# Mutations in an antibody Fv designed against RelE

The target was RelE, the toxin of a bacterial addiction module. The site spanned its N-terminal strand, neighboring strands and adjoining helices, mixing hydrophobic and charged side chains. All structures and binding effects described here came from prediction, not from laboratory measurement.

Target sequence: MELESTPVFDKDVKRLDRSERKLLQELLEKIQQQPEAGKPMEHHANVFSKRTEHRRVVYQVKQQEGKILLLLYKNRDEAYEELRKMKL

Starting Fv: VH: QVQLVQSGGEVKKPGASVKVSCKASGYGFSLYIISWVRQAPGQGLEWMGWISSLDGETKYAQKVQGRVSMTIDTHTSTANMELRSLRSDDTAVYYCAKSFGFPGSLLLLSAFPVWGQGTTVTVSS VL: DVVMTQSPLSLPVTLGQPASISCRSSQSLLSSKGLTGLSWFQQRPGQSPRRLIYKASNRSSGVPDRFSGSGSGTDFTLKISRVEAEDVGVYYCMQSLQTPWTFGGGTKVEIK

Modelled complex:
């Protein structure tokens, strides 16, 4: 399955430093290999999260399209709030 | 969606240099490698090298080692490839292609989901 | 360097018939994590390459299901179940397991 980003995800990751980007890369590798091993998000079918120490990638698995859509890279509270606002 | 938009075609004399730019437009994954791939008239695809957005790390194909320089400006999302000491056999269409990830990443096994439109470089005496 | 060998070099096909393209690598393309670093690209006349298949068998988004990839290790196949007029072009395999990343020589598919 291919990873695709969204404008929100790109904004969230734009100013990460090099060590933060490496942590993100490791997380994205795990997501791509086992997309449904992430934590399912309540009230959102096919939406999962996977976290580092302080942040999580929230992503949507679009099985019919063969895509993993990267929605957010935020801390827990921000990710929950932003996801509630999204029309998925 | 991400698009890679390249600079316009160029005609050069042997011994000159050419610089081809590749700008990402639209939204897209921010950890990436830009590869440069060329295609001589009527021939196949040849990988020239890549540059990583993470740290500016480069890897060049041996055939162009010493004549090529690749740079990337992450603030403008623009990659540049300069090829020096041009010869007639450098006549080709030059493509940039984007891979999501960085050196050593398994993400790169999903190579080249996005390609530029190509830039024709003609080297003639 | 990993050498990528495609066959055939030219493949004339009747519309609606299947097509099969072989790609062989001089070394295994299987990574230590069990993922395969082989992609297939289509280049229509006058156009940039377009990725069809990645990791040997995964179809890219927007690619018709008549395209399929198979194989493992060093021996790979791209199949078109029923060739359509828009499938005319040159097809390349490529490995991205190790630098330099290398392409096969291409297979030209044409309608006869």
């Amino acid at each position: 399955m291919e990873l695709e980003s969204t404008p929100v995800f790109d904004k969230d990751v734009k100013r990460l430093d090099r060590s933060e980007r490496k942590l993100l890369q490791e997380l994205l590798e795990k997501i791509q290999q086992q997309p449904e091993a992430g934590k399912p998000m309540e009230h959102h079918a096919n939406v999962f999260s996977k976290r580092t120490e302080h942040r999580r990638v929230v992503y949507q698995v679009k099985q019919q399209e063969g895509k993993i859509l990267l929605l957010l890279y935020k801390n827990r509270d921000e990710a929950y709030e932003e996801l509630r606002k999204m029309k998925l | 969606q991400v698009q890679l938009v390249q600079s316009g075609g160029e005609v050069k004399k042997p011994g000159a240099s050419v610089k081809v730019s590749c700008k990402a437009s639209g939204y897209g994954f921010s950890l990436y490698i830009i590869s440069w791939v060329r295609q001589a008239p009527g021939q196949g695809l040849e990988w020239m090298g890549w540059i990583s957005s993470l740290d500016g790390e480069t890897k060049y194909a041996q055939k162009v080692q010493g004549r090529v320089s690749m740079t990337i400006d992450t603030h403008t999302s623009t990659a540049n490839m300069e090829l020096r000491s041009l010869r007639s056999d450098d006549t080709a269409v030059y493509y940039c292609a984007k891979s999501f990830g960085f050196p050593g990443s398994l993400l790169l096994l999903s190579a080249f989901p996005v390609w530029g439109q190509g830039t024709t470089v003609t080297v003639s005496s | 360097d990993v050498v990528m060998t495609q066959s055939p070099l030219s493949l004339p096909v009747t519309l609606g018939q299947p097509a099969s393209i072989s790609c062989r690598s001089s070394q295994s393309l299987l990574s230590s994590k069990g993922l395969t670093g082989l992609s297939w690209f289509q280049q229509r006349p006058g156009q940039s390459p377009r990725r069809l298949i990645y990791k040997a068998s995964n179809r890219s988004s927007g690619v018709p299901d008549r395209f399929s990839g198979s194989g493992s290790g060093t021996d790979f196949t791209l199949k078109i179940s029923r060739v359509e007029a828009e499938d005319v072009g040159v097809y390349y395999c490529m490995q991205s397991l190790q630098t330099p990343w290398t392409f096969g020589g291409g297979t030209k598919v044409e309608i006869k």

Numbering is sequential along each chain. Binder residues are marked heavy or light, and the starting Fv served as the first running best.

## 1. Heavy Ser53 to Ala

Heavy Ser53, in CDR-H2, had no stable contact with the target. The mutation was predicted to make the Fv bind better, and the mutant became the running best. Alanine made no contact either, but heavy Asp55 gained a salt bridge to target Arg21 and heavy Phe102 reached target Leu24. The effect was probably indirect, perhaps through loop shape.

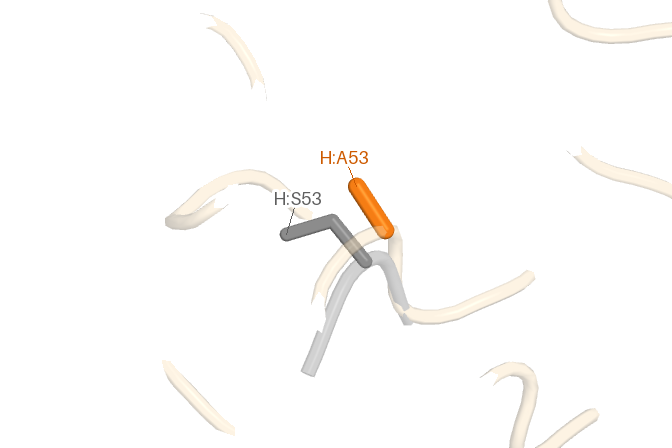
Heavy Ser53 to Ala, with the old side chain gray and the new one orange; target residues, blue in close-ups, are too distant to appear. Throughout, dashed lines are the polar contacts of just the one model drawn; the text counts only contacts that most of the models share.

## 2. Light Trp101 to Tyr

Light Trp101, in CDR-L3, formed no lasting target contact. Tyrosine was likely a wash for predicted binding and was not kept. It also stayed clear of the target, and new contacts elsewhere with target Glu2 and Glu4 brought no evident benefit.

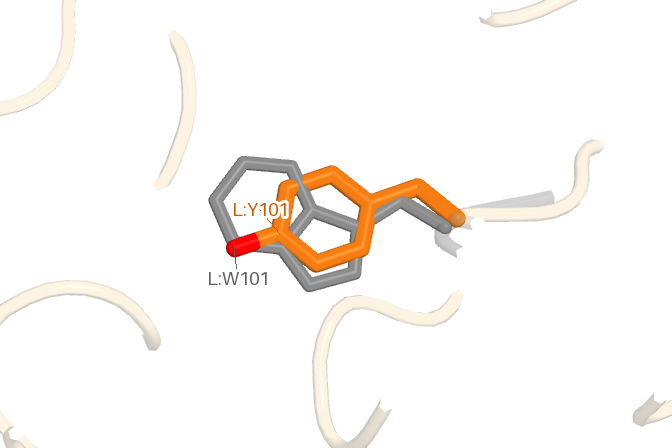
Light Trp101 to Tyr, with no target residue near enough to draw.

## 3. Heavy Asp55 to Leu, heavy Phe100 to Met, light Leu35 to Phe

Heavy Asp55 paired with target Arg21, heavy Phe100 lay against target Leu3, Leu28 and Leu70, and light Leu35 touched target Gln33. The variant was expected to show stronger binding than the running best, and all three mutations were carried forward.

Heavy Leu55 traded the salt bridge for packing against target Arg21, whose long stem offers nonpolar surface. Heavy Met100 contacted target Leu3 and Glu4, while light Phe35 stayed on target Gln33. Heavy Lys98 also gained a salt bridge to target Glu4. No single mutation could be credited.

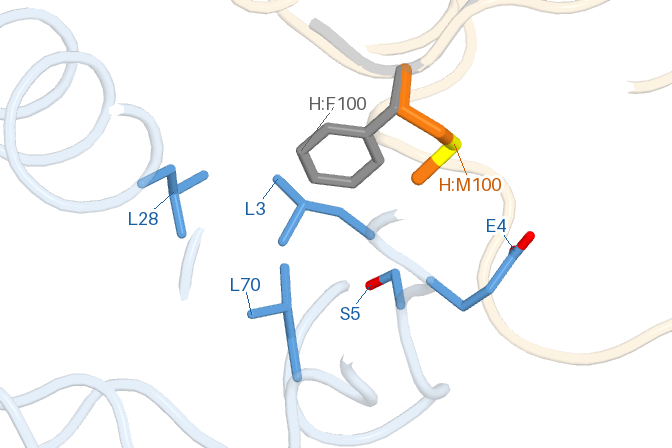
Heavy Phe100 to Met, with target Leu3, Glu4, Leu28 and Leu70.

## 4. Heavy Leu31 to Asn

Heavy Leu31, in CDR-H1, rested on target Phe9. With asparagine, the model expected binding to fall sharply. The amide hydrogen-bonded to target Asp10, but the phenylalanine contact and the heavy Lys98 salt bridge were lost. A polar bond apparently could not replace hydrophobic cover here.

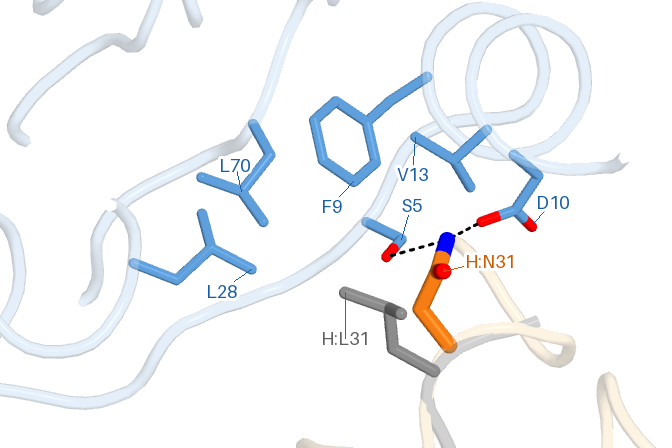
Heavy Leu31 to Asn, with target Phe9, Asp10 and Val13.

## 5. Heavy Ser99 to Thr, heavy Gly104 to Asp, light Ser31 to Asn

Neither serine had a regular target contact, and heavy Gly104 only grazed target Gln25. Together, the mutations were predicted to make the Fv bind much worse. Their own contacts were unchanged, but heavy Gly28 lost its backbone bond to target Ser5 and heavy Phe29 its bond to target Asp10. Replacing a flexible glycine may have strained CDR-H3, although no mutation was tested alone.

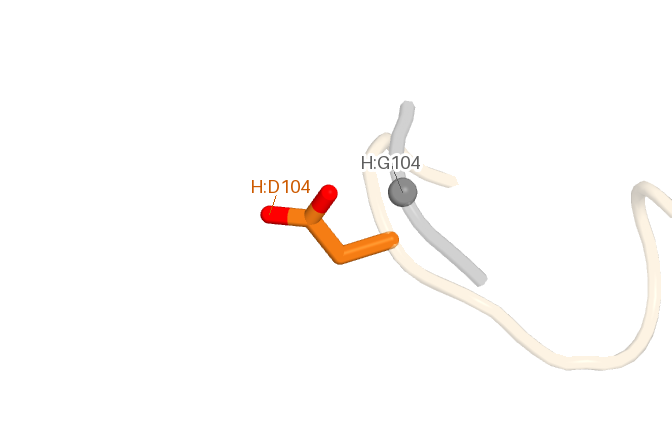
Heavy Gly104 to Asp, with no target residue within drawing range.

## 6. Heavy Ser30 to Gly

Heavy Ser30 lay against target Asp10 and bonded to it through the backbone. Glycine was likely neutral for predicted binding and was not adopted. The packing disappeared, but the hydrogen bond survived, and heavy Tyr27 gained one to target Glu65. The serine hydroxyl seemed dispensable.

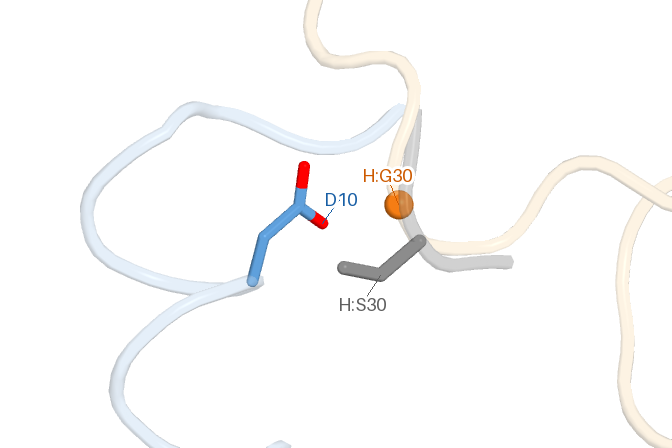
Heavy Ser30 to Gly, beside target Asp10.

## 7. Heavy Ser105 to Tyr

Heavy Ser105, in CDR-H3, sat against target Gln25. The tyrosine variant was expected to show far weaker binding than the running best. Tyrosine reached target Lys22 and added a backbone bond to target Gln25, but heavy Leu106 lost its hold on target Glu29 and heavy Met100 left target Leu3. The large ring probably displaced the surrounding loop.

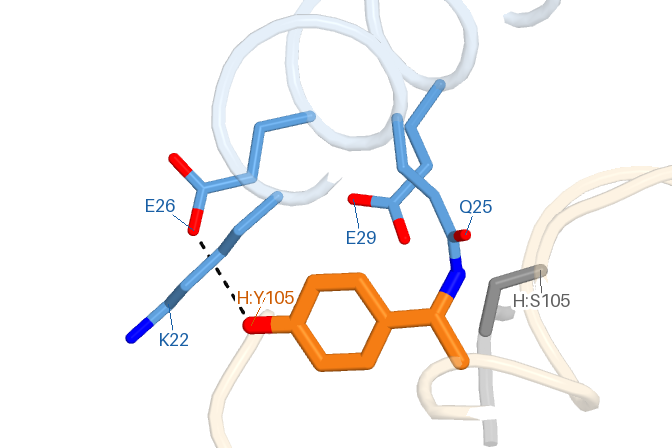
Heavy Ser105 to Tyr, with target Lys22, Gln25, Glu26 and Glu29.

## 8. Light Tyr54 to Lys

Light Tyr54, a framework residue, hydrogen-bonded to the backbone of target Met1. With lysine, the model expected binding to hold, and tyrosine was retained. Lysine preserved that bond and added a salt bridge to target Glu2. Charge pairs often gain little when they must compete with water, which may explain the tie.

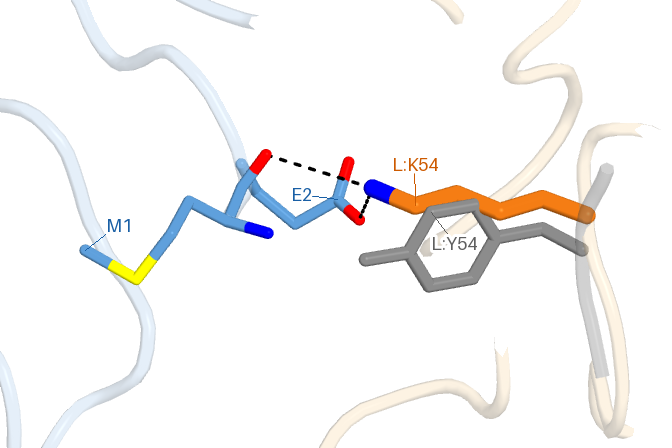
Light Tyr54 to Lys, with target Met1 and Glu2.

## 9. Heavy Ser105 to Thr

Heavy Ser105 contacted target Gln25, and threonine added just one methyl group. The mutation was predicted to make the Fv bind worse. Contacts were unchanged and offered no explanation, though the position may tolerate little extra bulk.

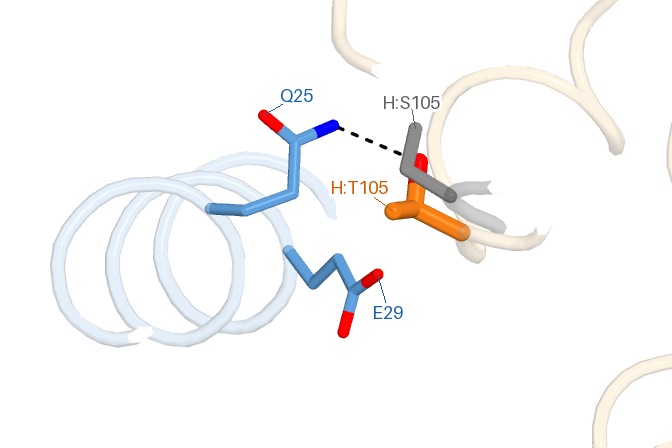
Heavy Ser105 to Thr, with target Gln25 and Glu29.

## 10. Heavy Ser30 to Ala, heavy Leu55 to Asp, light Trp101 to Tyr

Heavy Ser30 touched target Asp10, heavy Leu55 lay on target Arg21, and light Trp101 had no steady partner. The combination was likely a wash in predicted binding and was set aside. Heavy Ala30 kept serine's contacts, heavy Asp55 restored the salt bridge to target Arg21, and light Tyr101 remained unengaged. The tie could have concealed opposing effects.

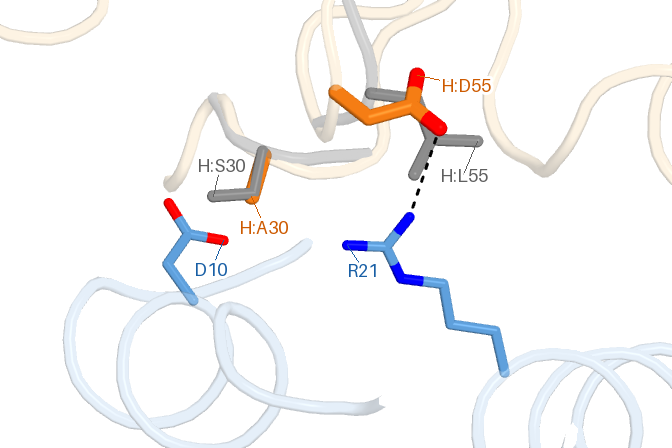
Heavy Ser30 to Ala and heavy Leu55 to Asp, with target Asp10 and Arg21.

## 11. Heavy Met100 to Gln, heavy Ser105 to Ile, light Tyr54 to Val

Heavy Met100 contacted target Leu3 and Glu4, heavy Ser105 met target Gln25, and light Tyr54 bonded to target Met1. The variant was expected to bind more weakly than the running best.

The Fv shifted: heavy Gln100 moved to target Glu2, heavy Ile105 moved to target Glu29, and light Val54 lost contact. The backbone bond between heavy Gly28 and target Ser5 also broke. Any of the three mutations could have contributed.

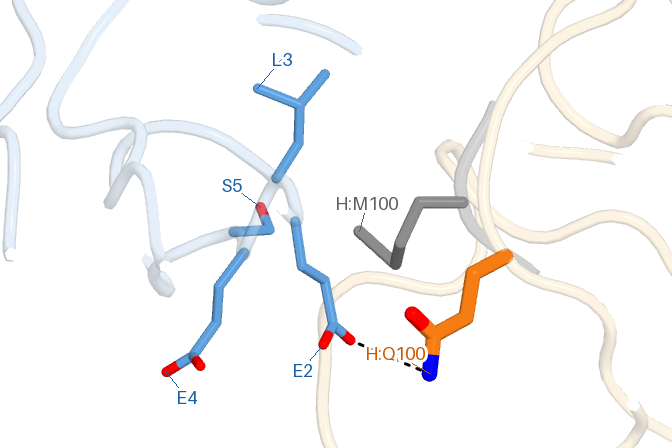
Heavy Met100 to Gln, with target Glu2, Leu3, Glu4 and Ser5.

## 12. Heavy Phe102 to Gln

Heavy Phe102, in CDR-H3, spanned target Arg21, Leu24 and Gln25. With glutamine, the model expected binding to drop steeply. Only the contact with target Gln25 remained at this position, and the Fv moved, breaking the backbone bonds of heavy Gly28 and Phe29. The broad nonpolar ring had probably anchored the loop on the helix.

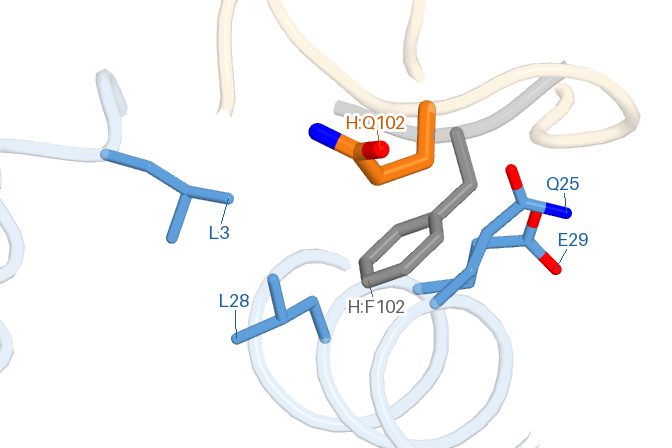
Heavy Phe102 to Gln, with target Leu3, Gln25, Leu28 and Glu29.

## 13. Heavy Ser105 to Asp

Heavy Ser105 presented a small, neutral side chain to target Gln25. Aspartate was predicted to make the Fv bind far worse. Its carboxylate lay near target Glu29, which heavy Leu106 no longer engaged. Repulsion probably compounded the dislike of larger residues suggested by tyrosine and threonine.

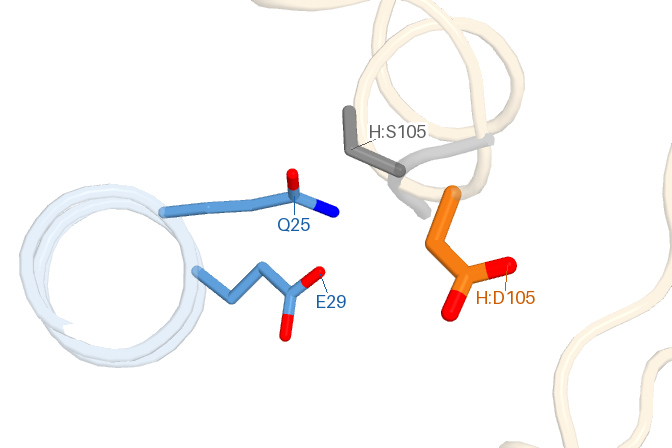
Heavy Ser105 to Asp, with target Gln25 and Glu29.

## 14. Heavy Gly28 to Thr, heavy Leu54 to Tyr, heavy Leu106 to Ile

Heavy Gly28 bonded backbone to backbone with target Ser5, heavy Leu54 brushed target Val13, Lys14 and Arg21, and heavy Leu106 held target Glu29. The set was likely a major setback for predicted binding.

Heavy Tyr54 engaged target Val13 and Arg21 more fully, and heavy Ile106 added target Gln33. However, heavy Thr28 lost the bond to target Ser5, and the heavy Lys98 salt bridge disappeared. Glycine may be needed for a close approach to the strand, but its role was not isolated.

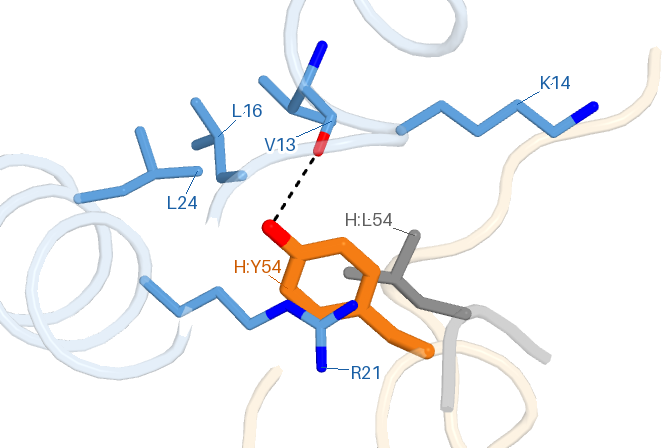
Heavy Leu54 to Tyr, with target Val13, Lys14 and Arg21.

## 15. Heavy Ser30 to Glu, heavy Met100 to Val, heavy Ser105 to Thr

Heavy Ser30 met target Asp10, heavy Met100 covered target Leu3 and Glu4, and heavy Ser105 touched target Gln25. The variant was expected to show weaker binding than the running best.

Heavy Glu30 paired with target Lys14 but approached the like charge of target Asp10. As the Fv shifted, heavy Val100 moved to target Glu2, and heavy Thr105 to target Glu29 and Gln32. That threonine had been unfavorable alone, so the other two mutations were not necessarily harmful.

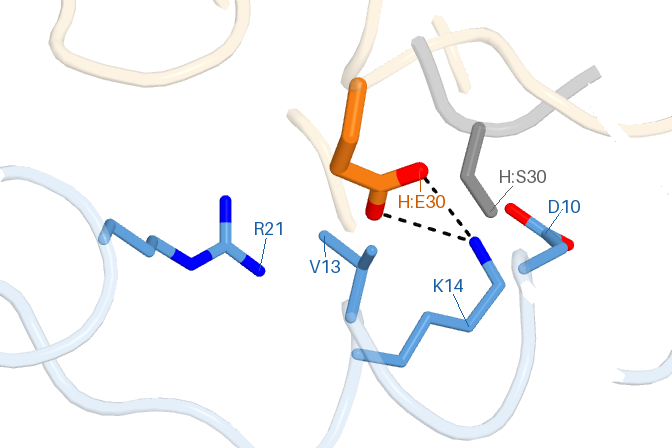
Heavy Ser30 to Glu, with target Asp10, Val13, Lys14 and Arg21.

## 16. Heavy Tyr27 to Phe

Heavy Tyr27, in CDR-H1, leaned on target Leu69. Without its hydroxyl, the model expected binding to fall substantially. Phenylalanine only skimmed target Glu4 and Ser5, and heavy Lys98 lost its salt bridge to target Glu4. The hydroxyl may have positioned the ring, although it made no steady target bond in the running best.

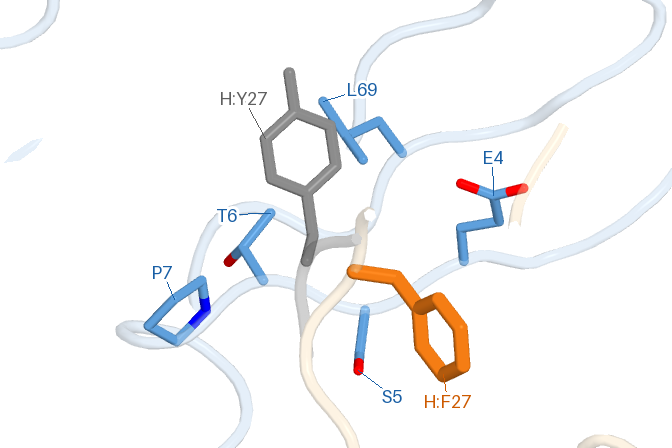
Heavy Tyr27 to Phe, with target Glu4, Ser5 and Leu69.

## 17. Heavy Ser30 to Ala

Heavy Ser30 both touched and bonded to target Asp10. Alanine alone was predicted to make the Fv bind better, and the mutant became the running best. Both contacts persisted, so they did not explain the gain. A methyl may retain the packing that glycine lacked without a hydroxyl to desolvate. The companion mutations in mutant 10 had presumably masked this benefit.

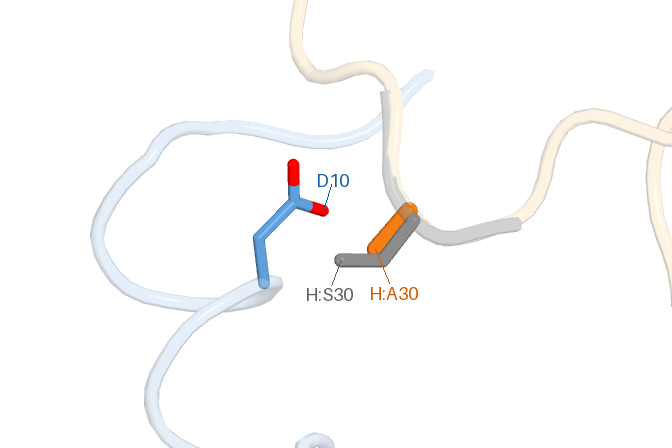
Heavy Ser30 to Ala, beside target Asp10.

## What the target wants from a binder

Mutant 17 was the best overall, with a confidently modelled interface and predicted binding far better than at the start. It carried heavy Ala30, Ala53, Leu55 and Met100, plus light Phe35.

Final Fv: VH: QVQLVQSGGEVKKPGASVKVSCKASGYGFALYIISWVRQAPGQGLEWMGWISALLGETKYAQKVQGRVSMTIDTHTSTANMELRSLRSDDTAVYYCAKSMGFPGSLLLLSAFPVWGQGTTVTVSS VL: DVVMTQSPLSLPVTLGQPASISCRSSQSLLSSKGFTGLSWFQQRPGQSPRRLIYKASNRSSGVPDRFSGSGSGTDFTLKISRVEAEDVGVYYCMQSLQTPWTFGGGTKVEIK

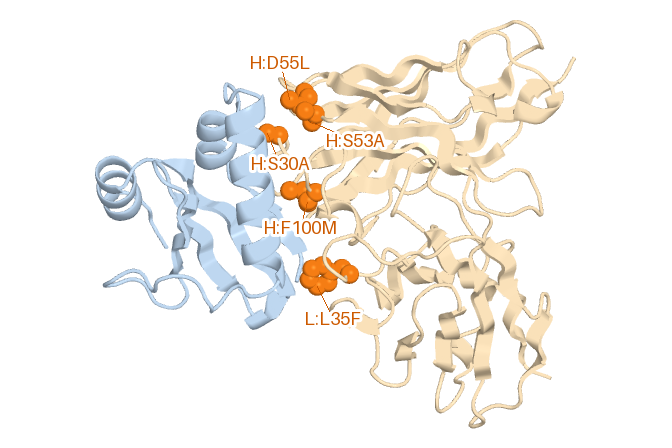
The final complex, with the target pale blue, the binder pale orange and side chains differing from the start as orange spheres.

The predictions favored a CDR-H1 held closely against the target: tyrosine at heavy 27 beside target Leu69, heavy Gly28 bonded to target Ser5, alanine at heavy 30 against target Asp10, and hydrophobic heavy Leu31 on target Phe9.

In CDR-H3, they favored an aromatic ring at heavy 102 across target Arg21, Leu24 and Gln25, and a small, neutral serine at heavy 105. Heavy Met100 and Leu107 covered target Leu3, and heavy Leu106 held target Glu29. Heavy Lys98, light Arg51 and light Lys33 paired with target Glu4, Glu2 and Glu29, respectively, though none was itself varied.

The predictions argued against polar replacements at heavy 31 or 102, bulk or negative charge at heavy 105, and removing the hydroxyl of heavy Tyr27. New contacts generally did not compensate when the existing backbone bonds to the target were lost.